The surface this nanobody covered was a largely hydrophobic stretch of β-strands, bordered by loops and a helix, on a bacterial RCK C-terminal domain-containing protein. All the structures and binding effects described here were computed, and none was measured.

The target: MDYLELSPDISIVEMRAPKRYIGQSLAQADLRQKYGLTVIAVRRQDEMIINPPAEFVIEPGDELIVIGAMEGAEQLSE

The starting nanobody: QVQLVESGGGLVQAGGSLRLSCAASGNTFLLYIMGWYRQTPGSQRELVATIIMVRGREAGNTNYVDSVKGRFTISGDNAKNTVYLQMSSLKPEDTAVYYCNLNYYNEDTPDLDDYWGQGTQVTVSS

Backbone model:
Amino acid sequence: MDYLELSPDISIVEMRAPKRYIGQSLAQADLRQKYGLTVIAVRRQDEMIINPPAEFVIEPGDELIVIGAMEGAEQLSE
Amino acid sequence: QVQLVESGGGLVQAGGSLRLSCAASGNTFLLYIMGWYRQTPGSQRELVATIIMVRGREAGNTNYVDSVKGRFTISGDNAKNTVYLQMSSLKPEDTAVYYCNLNYYNEDTPDLDDYWGQGTQVTVSS
């Protein structure tokens, strides 16, 4: 599922981690401040990592599952 | 604020089955992720299975650790805020304390709030 609208202002979006954030921790990427998105899980290969810690480092091939406004998710995915 | 009530553990012979349940007390949640973790003495808690639950939708987006794929099934009942773990073809290495975990999206923070159950013992004899 690429996205699920929960309300006009809140969607869940699954997306490939952008190349610019590979090698960064979630704290360094700071997606909440930059895009208004909360990371709820990361899919790495066939494993799901729920509520990953701030120190979690994004790796190539990770899929981010985020919640927030669709507008922020579109900006992140650019 | 949220309480998790686990049940269904016990003693079973290898090859047998058990069904765990975990009911979350509280009002409706917009989005929550429930799962089962297990732990043996001297080891870290291991993810077993997770399921994403969204209000007004059927439960879906399940995930399993490789060692239980094909043997365990996680399912959810959004009307009861309850998840189940059907465990089949049980092996002695499945012996552990099984903990229910809930993460729900709190729009006010915003962030995920997480909660853990007290754990239920599953013992599989050879």

Residues are numbered sequentially along each chain, without an antibody numbering scheme. Each candidate was made from, and compared with, the best design so far, called the baseline.

The first candidate was Asp111→Ala in CDR3, where the aspartate formed a salt bridge with the target's Arg32. When it was introduced, predicted binding declined. No reliable pose emerged, perhaps because alanine offers arginine no polar partner.

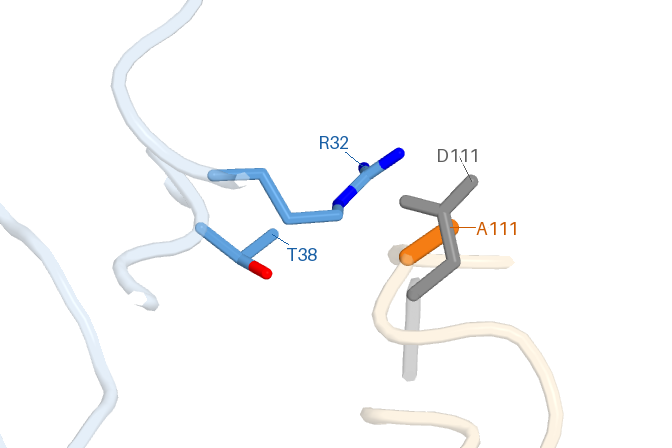
Asp111→Ala near the target's Arg32 and Thr38, with the old side chain in gray, the new one in orange and target residues in blue. Only one of the repeated predictions is pictured each time, with dashes for its possible hydrogen bonds; some don't hold up in repeat predictions, and the text doesn't count them.

Ile52→Met changed a CDR2 residue that had no consistent contact with the target. The mutation boosted predicted affinity and became the baseline. Methionine rested against the target's Ile12, probably because its longer, flexible chain could reach farther. The gain came even though the binder's Asp66 now lay near the target's like-charged Asp46.

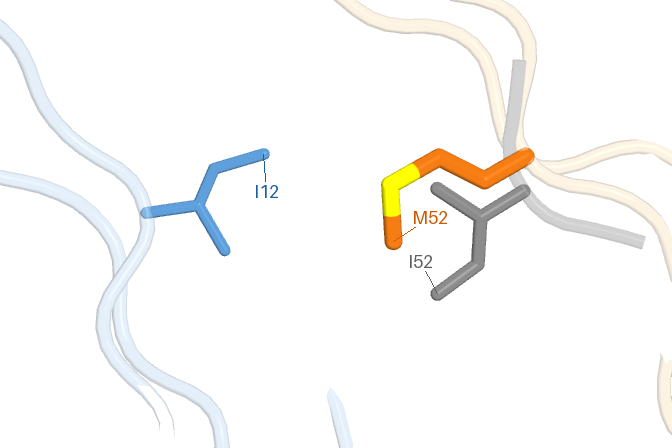
Ile52→Met beside the target's Ile12.

Asn103→Gln lengthened a CDR3 side chain that hydrogen-bonded to the target's Asn51. Following this change, predicted binding was sharply reduced, and the nanobody could not be placed with confidence. The longer amide may not have fitted this baseline's geometry.

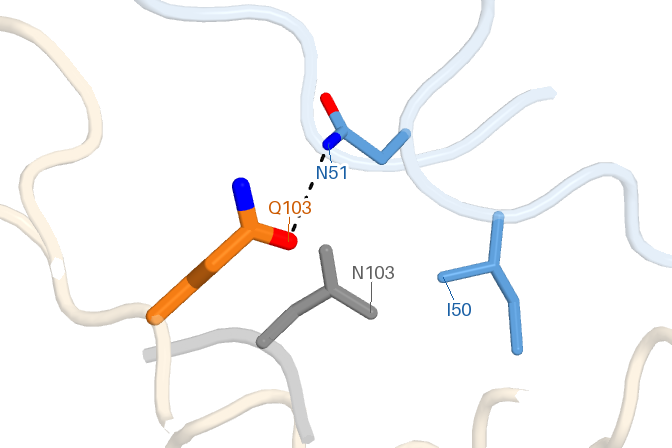
Asn103→Gln with the target's Ile50 and Asn51.

The next candidate combined Asn103→Gln with Met34→Val and Pro110→Leu. Asn103 bonded to the target's Asn51, Met34 in CDR1 had no stable contact, and Pro110 in CDR3 lay against the target's Arg32 and made a backbone hydrogen bond to it. With all three introduced, predicted binding improved greatly, and they were carried forward.

The nanobody shifted on the target. Gln103 bonded to Asn51, Leu110 made a backbone hydrogen bond to Thr38, and Val34 stayed off the interface. The binder's Leu31 and Ile33 gained contacts with the target's Ile40 and Asn51 respectively, while the Asp66–Asp46 pairing disappeared, as did a bond from the binder's Arg57 to the target's backbone. Removing proline may have freed the loop to accommodate glutamine, but no single change could take the credit.

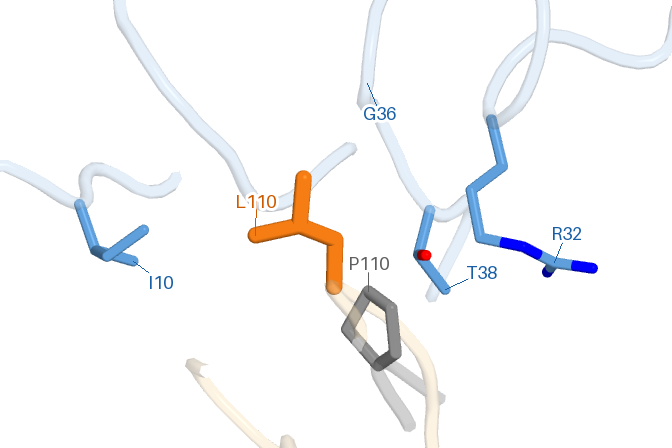
Pro110→Leu among the target's Ile10, Arg32, Gly36 and Thr38.

Leu31→Phe and Leu110→Tyr came together. Leu31 in CDR1 nestled among the target's Ile12, Ile40 and Ile67, while Leu110 bonded to Thr38. The pair severely compromised predicted affinity. Both aromatics kept those contacts, and tyrosine also touched Arg32, but the binder's Leu30, Met52 and Val54 lost hydrophobic contacts. The extra bulk may have propped the surfaces apart.

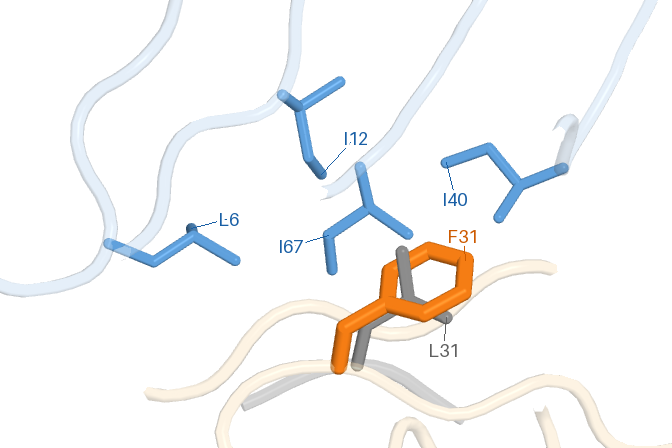
Leu31→Phe with the target's Leu6, Ile12, Ile40 and Ile67.

Another candidate joined Arg57→Val, Leu110→His and Leu112→Thr. Arg57 in CDR2 grazed the target's Leu4, and in CDR3, Leu110 bonded to Thr38 while Leu112 leaned on it. Following these changes, predicted binding fell steeply, with no dependable pose. Making two leucines more polar was a plausible cause, though the effects could not be separated.

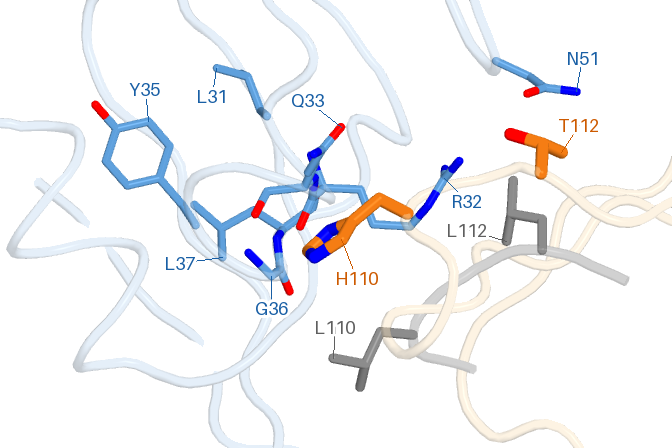
Leu112→Thr and Leu110→His, laid onto the earlier design's pose, near the target's Arg32, Gly36 and Asn51.

Tyr105→Met replaced a CDR3 ring lying across the target's Ile10 and Ile67. When methionine was introduced, predicted binding declined sharply and the pose became uncertain. A flexible chain probably could not substitute for the broad, rigid ring.

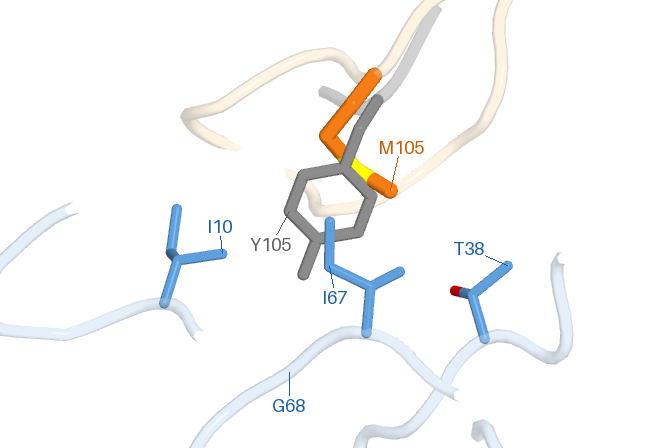
Tyr105→Met with the target's Ile10, Thr38, Ile67 and Gly68.

Thr50→Ile was paired with Asp114→Glu. Thr50 in CDR2 touched the target's Ile50, whereas Asp114 in CDR3 had no lasting contact. These mutations raised predicted affinity and both entered the baseline. The new isoleucine met the same partner, and Glu114 remained away from the target. A fully nonpolar side chain against the target's isoleucine was the likelier explanation, but it was not tested alone.

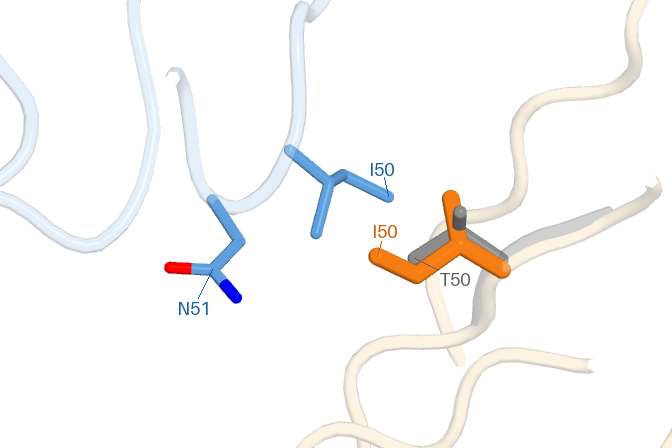
Thr50→Ile facing the target's Ile50 and Asn51.

Leu110→Trp enlarged a residue that by now touched the target's Arg32 and Gly36 as well as bonding to Thr38. Following the change, predicted binding was reduced. Tryptophan kept Gly36 and the backbone bond but lost Arg32, and the binder's Asn63 and Glu107 let go of the target's Ile50 and Ile10 respectively. The large ring seemed to disturb the fit well beyond its own site.

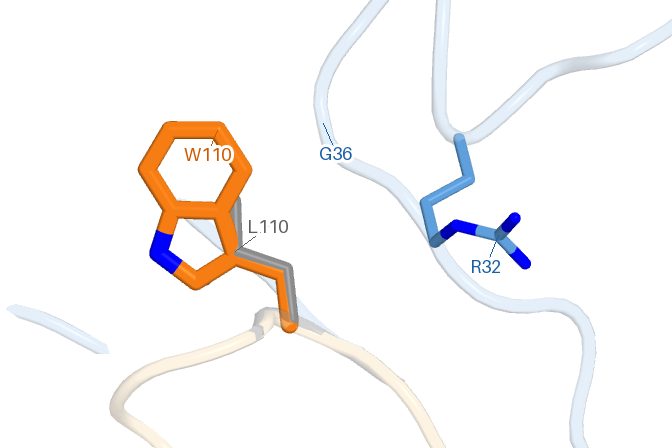
Leu110→Trp beside the target's Arg32 and Gly36.

Leu31→Ile reshaped the side chain sitting among the target's Ile12, Ile40 and Ile67. With it in place, predicted binding dropped markedly. Isoleucine reached only Ile40, and the binder's Val54 and Arg57 lost the target's Leu6 and Leu4. The two isomers are equal in size, so branching nearer the backbone was the likely problem.

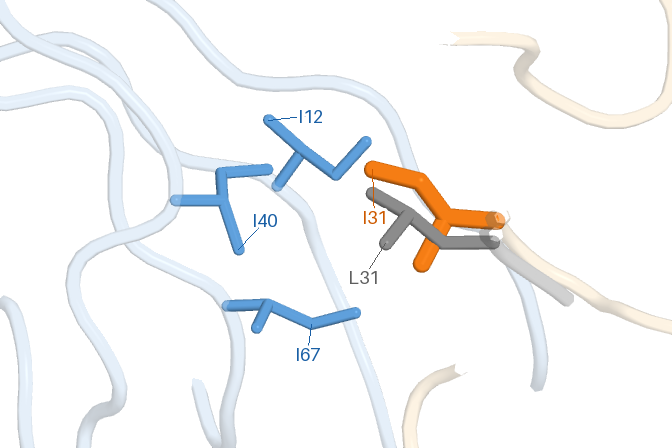
Leu31→Ile among the target's Ile12, Ile40 and Ile67.

Asp111→Asn removed the charge from the residue that lay against the target's Arg32 and formed a salt bridge with it. The mutation largely spared predicted affinity, and the baseline kept aspartate. Asparagine stayed against Arg32 and hydrogen-bonded to it, although the binder's Glu107 lost Ile10. Together with the earlier alanine result, this suggested that a polar partner mattered more than charge.

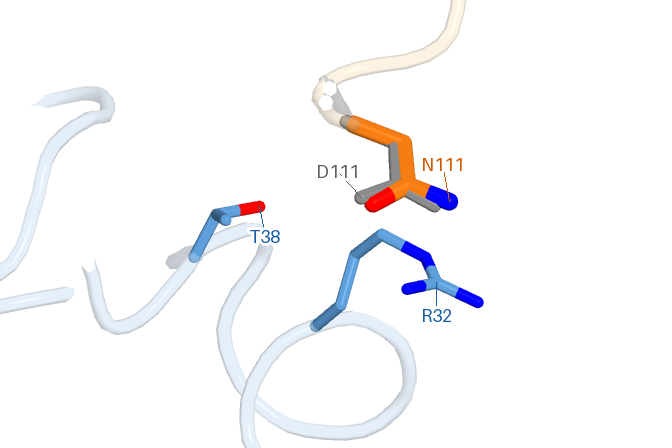
Asp111→Asn with the target's Arg32 and Thr38.

Val54→Ile, Tyr105→Leu and Leu110→Tyr formed one candidate. Val54 in CDR2 touched the target's Leu6 and Ile12, Tyr105 covered Ile10 and Ile67, and Leu110 met Arg32, Gly36 and Thr38. Following these changes, predicted binding was much weaker. Ile54 traded Leu6 for Leu4, Leu105 kept its partners, and Tyr110 held the Thr38 bond but moved to Ile10. In CDR1, Leu30 lost the target's Ile10 and Leu31 lost Ile67, so the combination probably unsettled the hydrophobic fit.

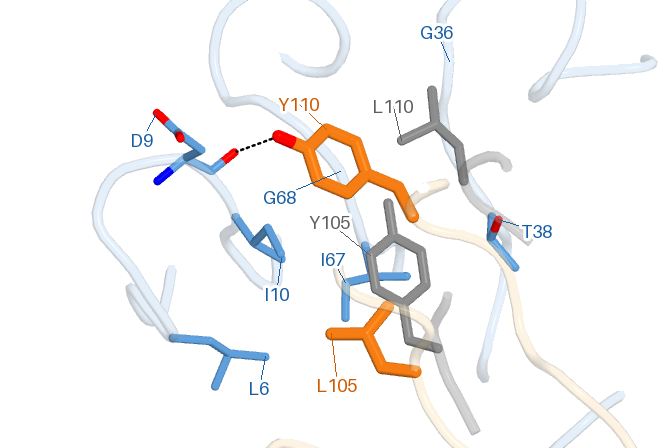
Leu110→Tyr and Tyr105→Leu near the target's Ile10, Gly36, Thr38 and Ile67.

Tyr105→Gln put an amide in place of the ring over the target's Ile10 and Ile67. When it was introduced, predicted binding declined steeply, leaving no trustworthy pose. Like methionine, glutamine lacks a broad flat face, and its polarity probably suited those isoleucines poorly.

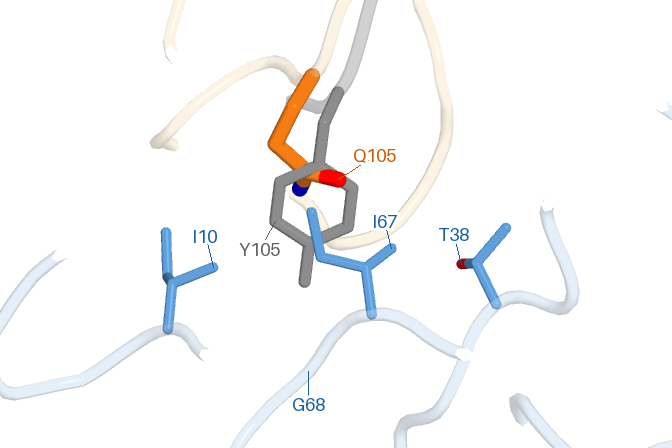
Tyr105→Gln with the target's Ile10, Thr38, Ile67 and Gly68.

Gln103→Asn restored the original residue at the hydrogen bond to the target's Asn51. The mutation badly compromised predicted affinity. Asparagine still made the bond, and some contacts appeared elsewhere, but the binder's Ile33 lost Asn51 and its Met52 lost the target's Ile40 and Ile50. The preferred length had reversed since the earlier baseline, apparently because it depended on how the nanobody sat.

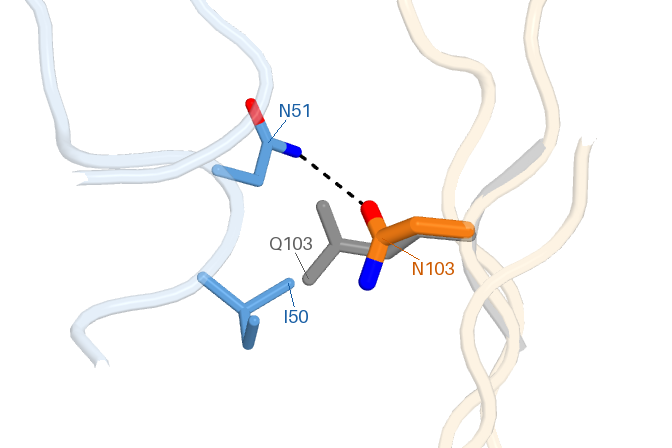
Gln103→Asn by the target's Ile50 and Asn51, with the old binder laid onto the new pose.

Met52→Ile was then combined with Gln103→Asn. Met52 lay on the target's Ile40 and Ile50, and Gln103 bonded to Asn51. Following both reversions, predicted binding was greatly reduced. Asn103 kept the bond, while Ile52 had no consistent contact. That fitted the idea that methionine supplied reach, but Asn103 alone had already caused a large predicted loss.

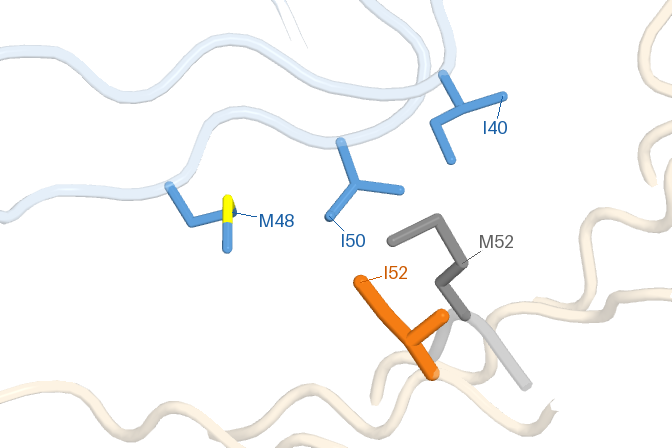
Met52→Ile with the target's Ile40, Met48 and Ile50.

Ile33→Val shortened a CDR1 residue touching the target's Ile50 and Asn51. With valine introduced, predicted binding declined. It retained Ile50 but missed Asn51, suggesting that isoleucine's extra carbon filled useful space.

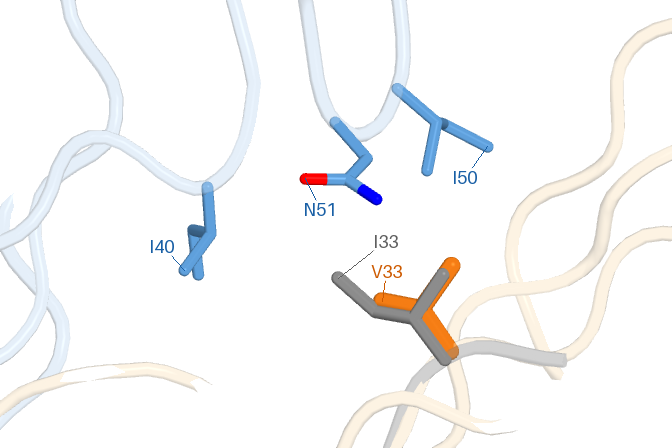
Ile33→Val near the target's Ile40, Ile50 and Asn51.

Arg55→Leu changed a CDR2 residue that only brushed the target's Leu6. The mutation left predicted affinity about the same and was not kept. Leucine found no stable partner, and the binder's Asn63 stopped resting on the target's Ile50. Position 55 seemed too peripheral to reward added hydrophobicity.

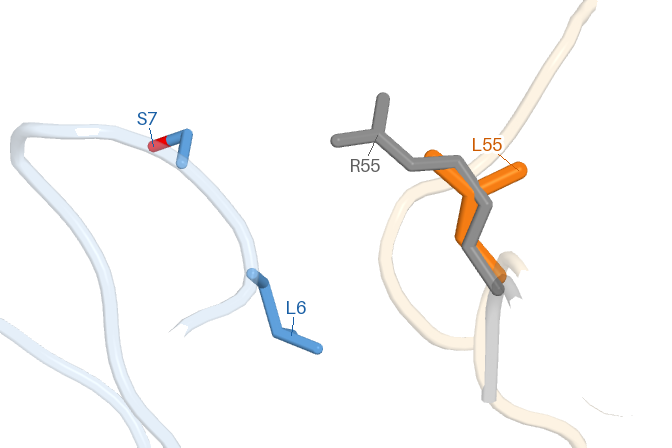
Arg55→Leu beside the target's Leu6 and Ser7.

Leu30→Ile, Glu107→His and Leu112→Val were made together. Leu30 touched the target's Leu6 and Ile10, Glu107 in CDR3 touched Ile10, and Leu112 skimmed Thr38 and Asn51. Following these changes, predicted binding fell sharply. Without a reliable pose, the contacts could not explain which change was responsible.

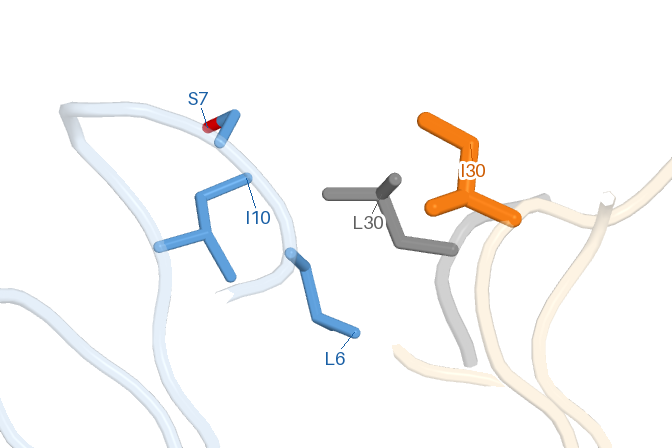
Leu30→Ile with the target's Leu6, Ser7 and Ile10.

The best design overall carried Met34→Val, Thr50→Ile, Ile52→Met, Asn103→Gln, Pro110→Leu and Asp114→Glu. It had a confidently modelled interface and was predicted to bind far better than the starting nanobody.

Its sequence: QVQLVESGGGLVQAGGSLRLSCAASGNTFLLYIVGWYRQTPGSQRELVAIIMMVRGREAGNTNYVDSVKGRFTISGDNAKNTVYLQMSSLKPEDTAVYYCNLQYYNEDTLDLDEYWGQGTQVTVSS

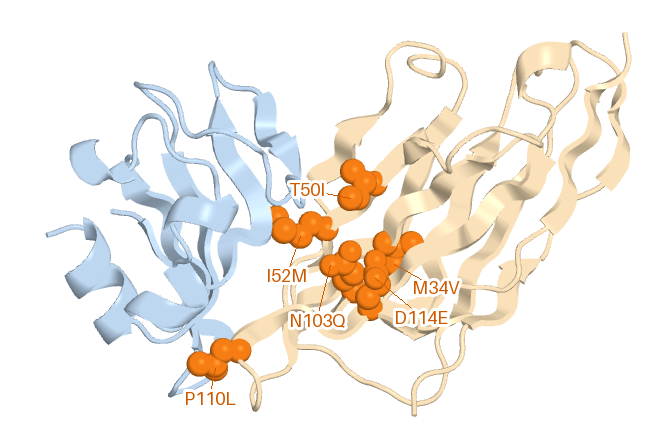
The final complex, with the target in pale blue, the binder in pale orange and side chains that differ from the start as orange spheres.

Across the target's hydrophobic strands, the predictions favored closely fitted nonpolar side chains: the binder's Leu31 among Ile12, Ile40 and Ile67, its Tyr105 ring over Ile10 and Ile67, and its Ile33 and long Met52 around the target's Ile50. The binder's Leu30, Ile50 and Val54 completed that cover, though none was tested alone. At the borders, the predictions favored a polar partner for Arg32 at binder position 111, either aspartate or asparagine, and leucine at 110, with its backbone bond to Thr38. They also favored an amide at 103 for the target's Asn51, with glutamine the better length in the final pose.

The changes to avoid, by these predictions, were early branching at binder position 31, shortening at 33, loss of the ring at 105 and alanine at 111. No candidate with an aromatic at 110 helped either. Even a swap that kept its own contacts could cost others across the interface, so each side chain had to suit the pose as a whole.